# Interface edits in a minibinder against an L-asparaginase domain protein

Target, an L-asparaginase N-terminal domain-containing protein from the Parcubacteria group: MTINVLSTGGTFDKAYGSGAGVKNFSFPQTSAAEEMITRLGLTNIEVSYQPDRAKDSLDMDDTDRTFIADWCATHDRSVVIHGTDTMIETARVVAKRCPDKVVVLTGALQPARMRDTDAEFNLGGAVIAAQASVPGVYIVMDGKLFIWDKCKKNPTTGHFEPL

Starting minibinder, 72 residues: MELLVLLIILLGFDDPEEADKEEFRKAHNASSQVRLAKKEIDDPEEVAKKVKKILDKLFRPFGYKSFEEALQ

In silico complex, binder last:
Amino acid sequence: MTINVLSTGGTFDKAYGSGAGVKNFSFPQTSAAEEMITRLGLTNIEVSYQPDRAKDSLDMDDTDRTFIADWCATHDRSVVIHGTDTMIETARVVAKRCPDKVVVLTGALQPARMRDTDAEFNLGGAVIAAQASVPGVYIVMDGKLFIWDKCKKNPTTGHFEPL
Amino acid sequence: MELLVLLIILLGFDDPEEADKEEFRKAHNASSQVRLAKKEIDDPEEVAKKVKKILDKLFRPFGYKSFEEALQ
């Protein structure tokens, strides 16, 4: 079973100091998830990444969310790497578009390329959830599996929790 | 310099790549909340009040009374 992963940006994909001059966080030409898959020698995960579409979820509009939902509609089981701030907004669009698919959204509170990241743990959990779940849209963060409309991002802590 | 990088430096990490994961998460969450306030609130005075509250809360555990004190 091959799991298809769409990387859309967010903290997961950010890199520090990748531009000339002033050091900021930015989105590299390569996906952090693809780097991880290659490094680990994994063969059952395929990553799609368009660097010119990579952005923080706060910068997304309806066109971005429609693109993601249309991509998910082409796969029976998929994972979406997404910034956490508007992840539930995208999940709603995906759920409407893909009623018969398994879609797991995940992301990170720390960039994948930093030593103490949660990114690889979240992606691993999301891939397993995509294999094991019945049709529906889910969020996987911090070793927890949520149904997309039964959770919220706590505005104080930044972590997801049940409604 | 983007706000996230500034907040990490003010929390005591000269190099954002060396930031403790807990402190990075706090700075990132505060930065996101500031961006949301600026997007969702039309009144500049209410934006300023909300932003101050977010930033003061971030720096209070470090013994500062306010964000302004942390900048000093």

The binder's N-terminus, helix 1 and following loop gather around target Y16, N24 and F25. Helix 2 crosses target L109, Q110, P111 and M114, passes the target loop at P155–T157, and reaches target D56, L58 and D59.

All structures and effects come from computational assessment of the interface, not from experiment. Each round edits the parent sequence, meaning the best design so far. Residues belong to the binder unless assigned to the target.

## Helix 1 and its flanking loops

Round 1 introduces I9N in helix 1 and E17N in the following loop. Predicted affinity improves, and both edits enter the parent sequence. Position 9 makes no lasting target contact in either form, and N17 rests against target Y16 as E17 does, so the contacts leave the gain unexplained.

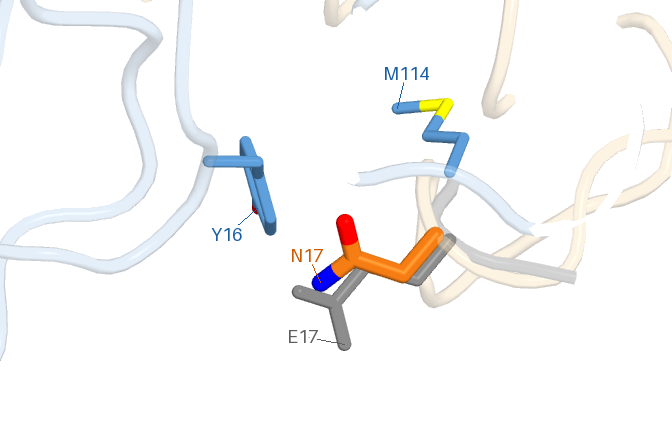
E17N beside target Y16 and M114, with the old side chain gray, the new one orange and target residues blue. Here and below, any dashes link polar atoms that lie close in one sampled model; the text counts only contacts that most of the models share.

Round 2 pairs E2D, near the N-terminus, with V5A in helix 1. The variant's modelled grip is looser, and the parent stays. D2 hydrogen-bonds to target N24 and F25 but no longer packs against the latter, while positions 5 and 17 lose target Y16. The shorter side chains probably cover these aromatic rings less well.

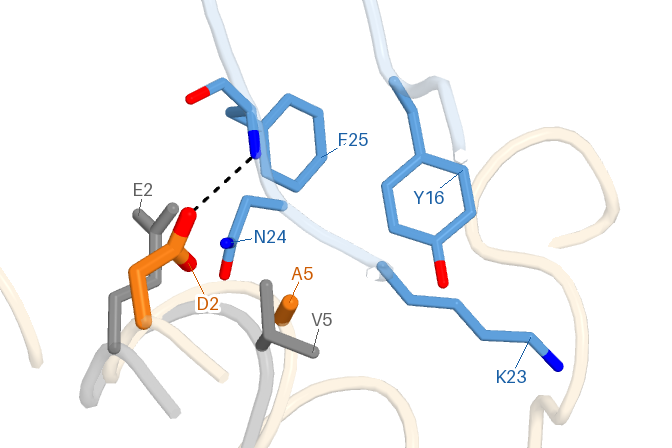
E2D and V5A with target Y16, K23, N24 and F25.

## The later turns of helix 2

In round 3, H28N and K39Y likely make the binder neither tighter nor looser, and neither is kept. N28 preserves the histidine's hydrogen bond to target T11. Y39 lies against target L58, which K39 only grazes, but the added packing brings the pair no net predicted benefit.

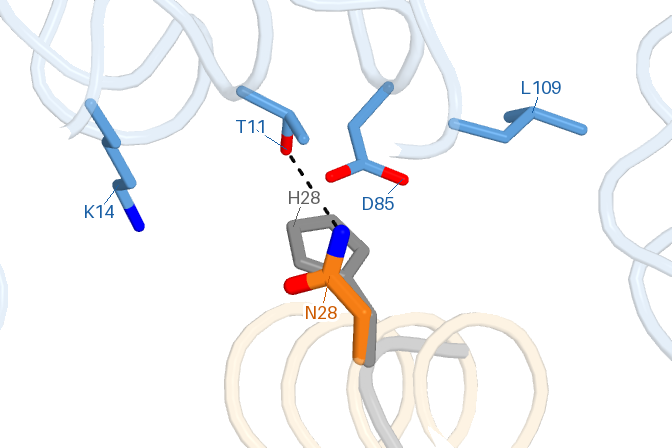
H28N with target T11, K14, D85 and L109.

Round 4 combines the loop edit A19T with R35E. Computed affinity falls below that of the parent, which is retained. R35 forms salt bridges with target D56 and D59; E35 still touches target L58 but brings a negative charge near target D59. This reversal is a plausible cause, although position 19 also loses a marginal contact with target Q110, and E2 loses target F25.

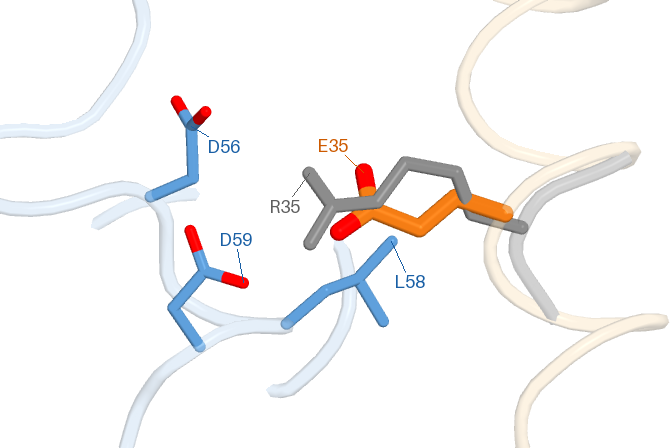
R35E with target D56, L58 and D59.

## The aromatic patch and the face of helix 2

Round 5 makes E2Q and, in helix 2, R25V. The predicted grip is tighter, and both edits are carried forward. Q2 keeps the glutamate's contacts and adds a hydrogen bond from its backbone to target N24. V25 gives up the arginine's contacts with target T157 and H159 but stays against target L109, a reasonable partner for a small hydrophobic group. Q33 also gains a hydrogen bond to the backbone of target P155. Either edit could be responsible.

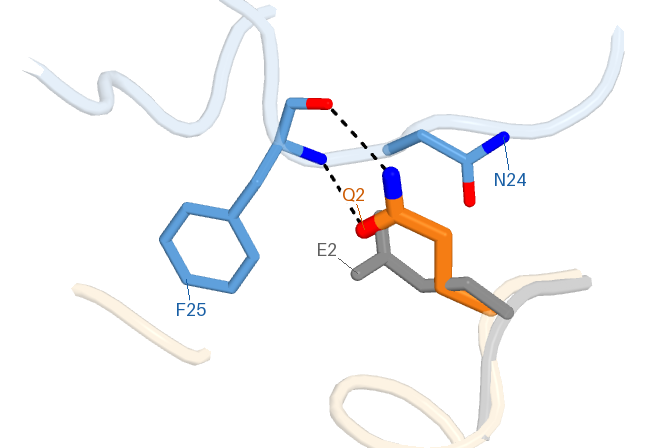
E2Q with target N24 and F25.

In round 6, L4P and F24Y are predicted to give a far looser binder and are set aside. Y24 hydrogen-bonds to target Y16, but positions 4, 5, 16 and 24 all lose target F25. Proline lacks both leucine's reach and a backbone NH, so it may disturb helix 1 and its packing, though this round cannot separate the edits.

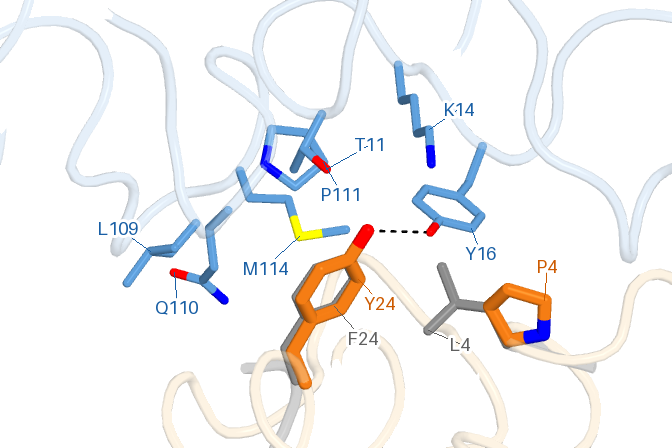
F24Y and L4P with target residues including Y16, L109, Q110, P111 and M114.

Round 7 tests H28F with R35D. Predicted affinity drops sharply, leaving the parent unchanged. The variant cannot be placed reliably on the target, so its contacts are unknown. Chemically, phenylalanine cannot supply the histidine's hydrogen bond to target T11, and aspartate would be expected to repel target D56 and D59.

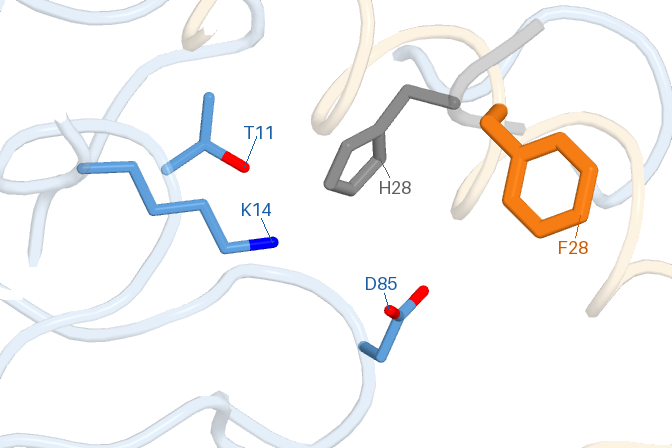
H28F, overlaid on the parent's pose, with target T11, K14 and D85.

Round 8 brings L4Y and V25D. The modelled grip is much looser, and neither edit is adopted. No dependable bound arrangement emerges. In the parent, L4 meets target F25 and V25 meets target L109; a bulkier ring might crowd the first contact, and a carboxylate could be costly to bury at the second.

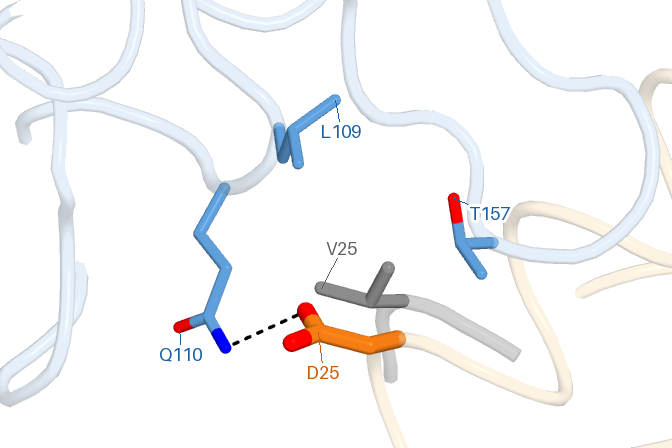
V25D with target L109, Q110 and T157.

In round 9, V5Y and N17L are expected to loosen binding, so the parent stands. Y5 keeps target Y16 but exchanges target F25 for target G17, K23 and N24, while position 17 moves from target Y16 to target M114. Y5 gains hydrogen bonds to the target backbone and M1 gains packing, yet Q2 loses its hydrogen bonds. The new contacts appear to displace useful ones.

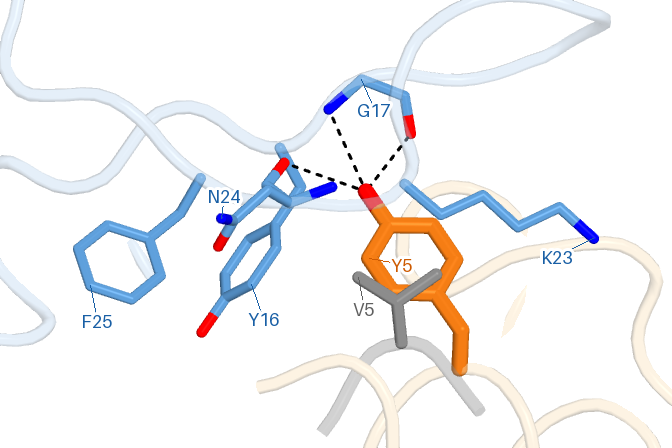
V5Y with target Y16, G17, K23, N24 and F25.

## The target loops around Q110 and F25

Round 10 places K21H and F24Y in helix 2. Computed affinity rises, and this variant becomes the parent sequence. Where K21 offers only packing, H21 hydrogen-bonds to target Q110 and the backbone of target D116. Y24 retains target F25, Q110, P111 and M114 and adds target L109. Nearby, the A19 backbone bonds to target Q110 and D20 pairs with target R115, although D20 also nears the like-charged target D116 and H28 loses its bond to target T11. Since F24Y is accommodated here, the loss in round 6 more likely reflects L4P or that particular combination.

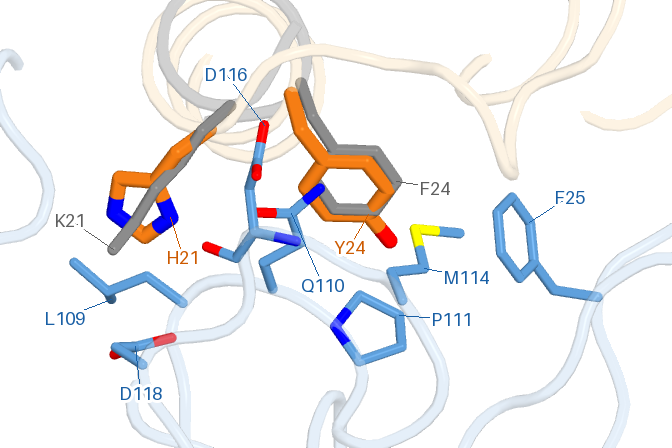
F24Y and K21H with target F25, L109, Q110, P111, M114, D116 and D118.

Round 11 applies Q2D and, in helix 2, Q33R. The predicted grip slackens, and both are dropped. R33 only brushes target P155, whose backbone accepts a hydrogen bond from Q33. D2 makes a backbone hydrogen bond with target K23, but positions 2, 4, 5 and 8 all leave target F25. Together with round 2, this suggests that aspartate is too short to support packing on that ring.

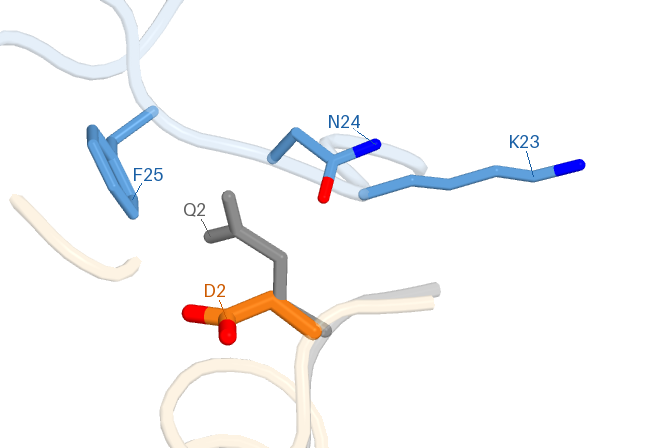
Q2D with target K23, N24 and F25.

In round 12, Y24R and L36F yield a far looser binder by prediction, and the parent is kept. The binding geometry is too uncertain to read. Arginine would put a charge into the largely nonpolar patch that Y24 covers, while phenylalanine may fit against target L58 less well than L36.

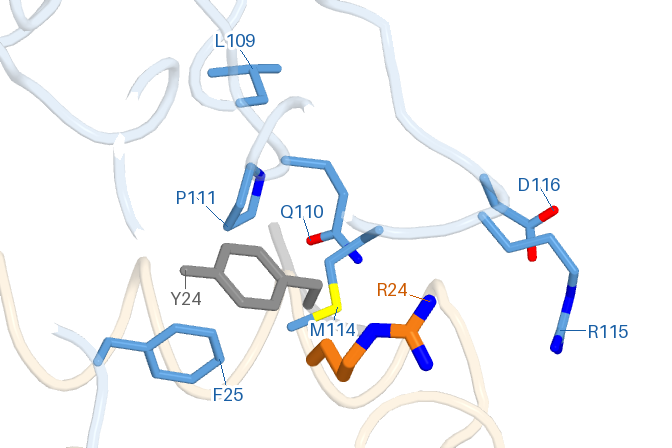
Y24R with target F25, L109, Q110, P111, M114, R115 and D116.

Round 13 makes the loop edits Q2E and D20Y. Predicted affinity stays about level, and the parent is not replaced. E2 loses target N24 but keeps its packing and hydrogen bond with target F25. Y20 barely reaches the target, shedding both the salt bridge to target R115 and the repulsion from target D116, effects that may offset each other.

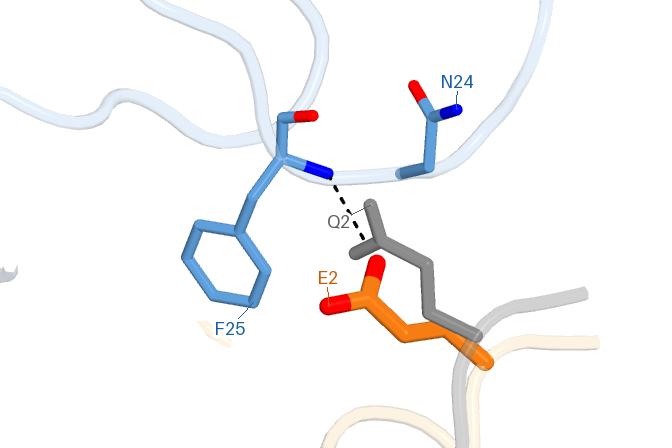
Q2E with target N24 and F25.

## Contacts along both helices

Round 14 joins H21Y with R35N. The computed grip is looser, and neither is retained. Y21 lies against target L109, Q110 and D118 without the histidine's hydrogen bonds, and neutral N35 cannot form salt bridges with target D56 and D59. E18 and D20 also part from target R115. Hydrogen bonds gained elsewhere apparently do not compensate.

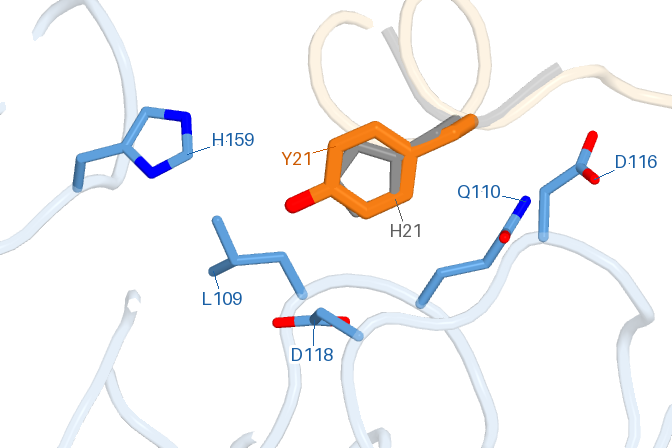
H21Y with target L109, Q110, D116, D118 and H159.

In round 15, I8Y and K39R are predicted to weaken binding, and the parent remains. Y8 loses the isoleucine's contact with target F25. R39 trades a hydrogen bond to the backbone of target L58 for packing on that residue and a salt bridge with target E89, but approaches the positive target R65. D20 again loses target R115. Lost packing and new repulsion may outweigh the gains.

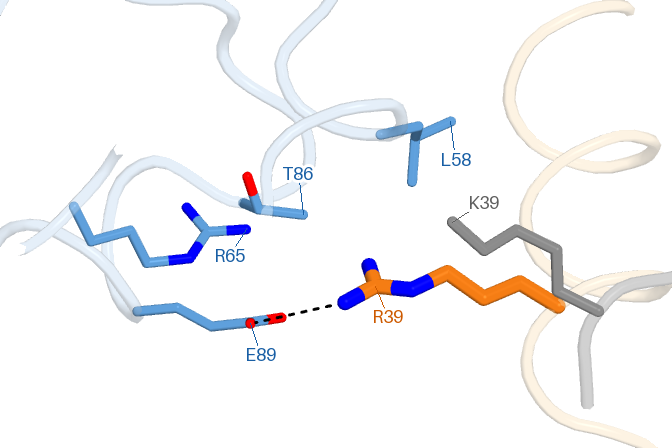
K39R with target L58, R65, T86 and E89.

Round 16 tries I8F and Y24P. Modelled affinity is greatly diminished, and both edits are discarded. No trustworthy placement is available for reading contacts. Proline removes the ring at position 24 and may distort helix 2; the effect of replacing I8 beside target F25 cannot be separated from this.

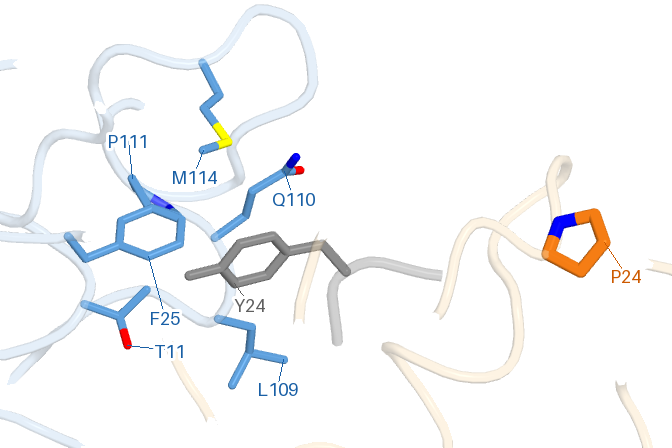
Y24P, overlaid on the parent's pose, with target T11, F25, L109, Q110, P111 and M114.

Round 17 combines Y24M and R35D. The predicted grip is far looser, so the parent is unchanged. Of the tyrosine's partners, M24 keeps only target Q110. D35 lacks the arginine's salt bridges and scarcely reaches target L58, while V5 and N17 lose target Y16. Both edits plausibly contribute.

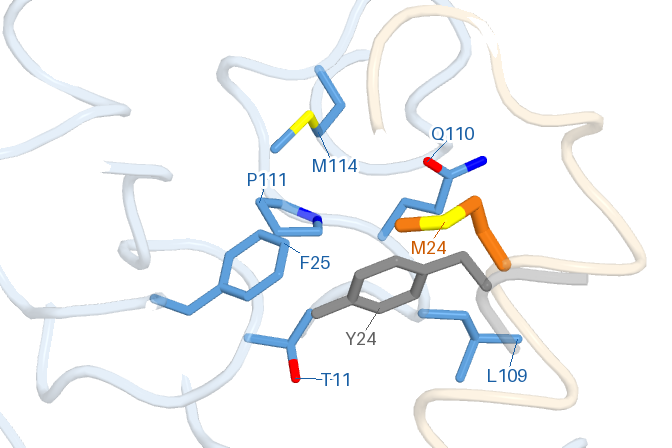
Y24M with target T11, F25, L109, Q110, P111 and M114.

## The whole interface

The best design comes from round 10 and carries E2Q, I9N, E17N, K21H, F24Y and R25V. Its interface is modelled with confidence, and its predicted binding is far better than that of the starting design.

Final sequence: MQLLVLLINLLGFDDPNEADHEEYVKAHNASSQVRLAKKEIDDPEEVAKKVKKILDKLFRPFGYKSFEEALQ

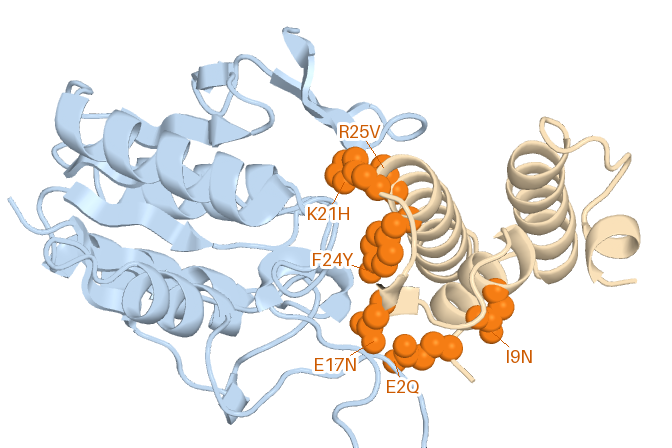
The final complex, with the target pale blue, the binder pale orange and side chains that differ from the start as orange spheres.

Because every edit is tested in a pair, preferences at single positions are inferences. The predictions favor enclosing target F25 and Y16 with the nonpolar L4, V5, I8 and P16, supported by glutamine or glutamate at position 2. On the patch from target L109 to M114, they favor an aromatic ring at position 24, with a small hydrophobic residue at 25 and a hydrogen-bonding histidine at 21. Opposite target D56 and D59 they favor arginine at 35, with L36 beside target L58.

The predictions disfavor proline at helical positions 4 and 24, aspartate at 2 or 25, nonaromatic replacements at 24, and acidic residues or asparagine at 35. Variants with aromatic side chains at 4, 5 or 8 also fare worse, so preserving the aliphatic packing around target F25 appears preferable to adding bulk there.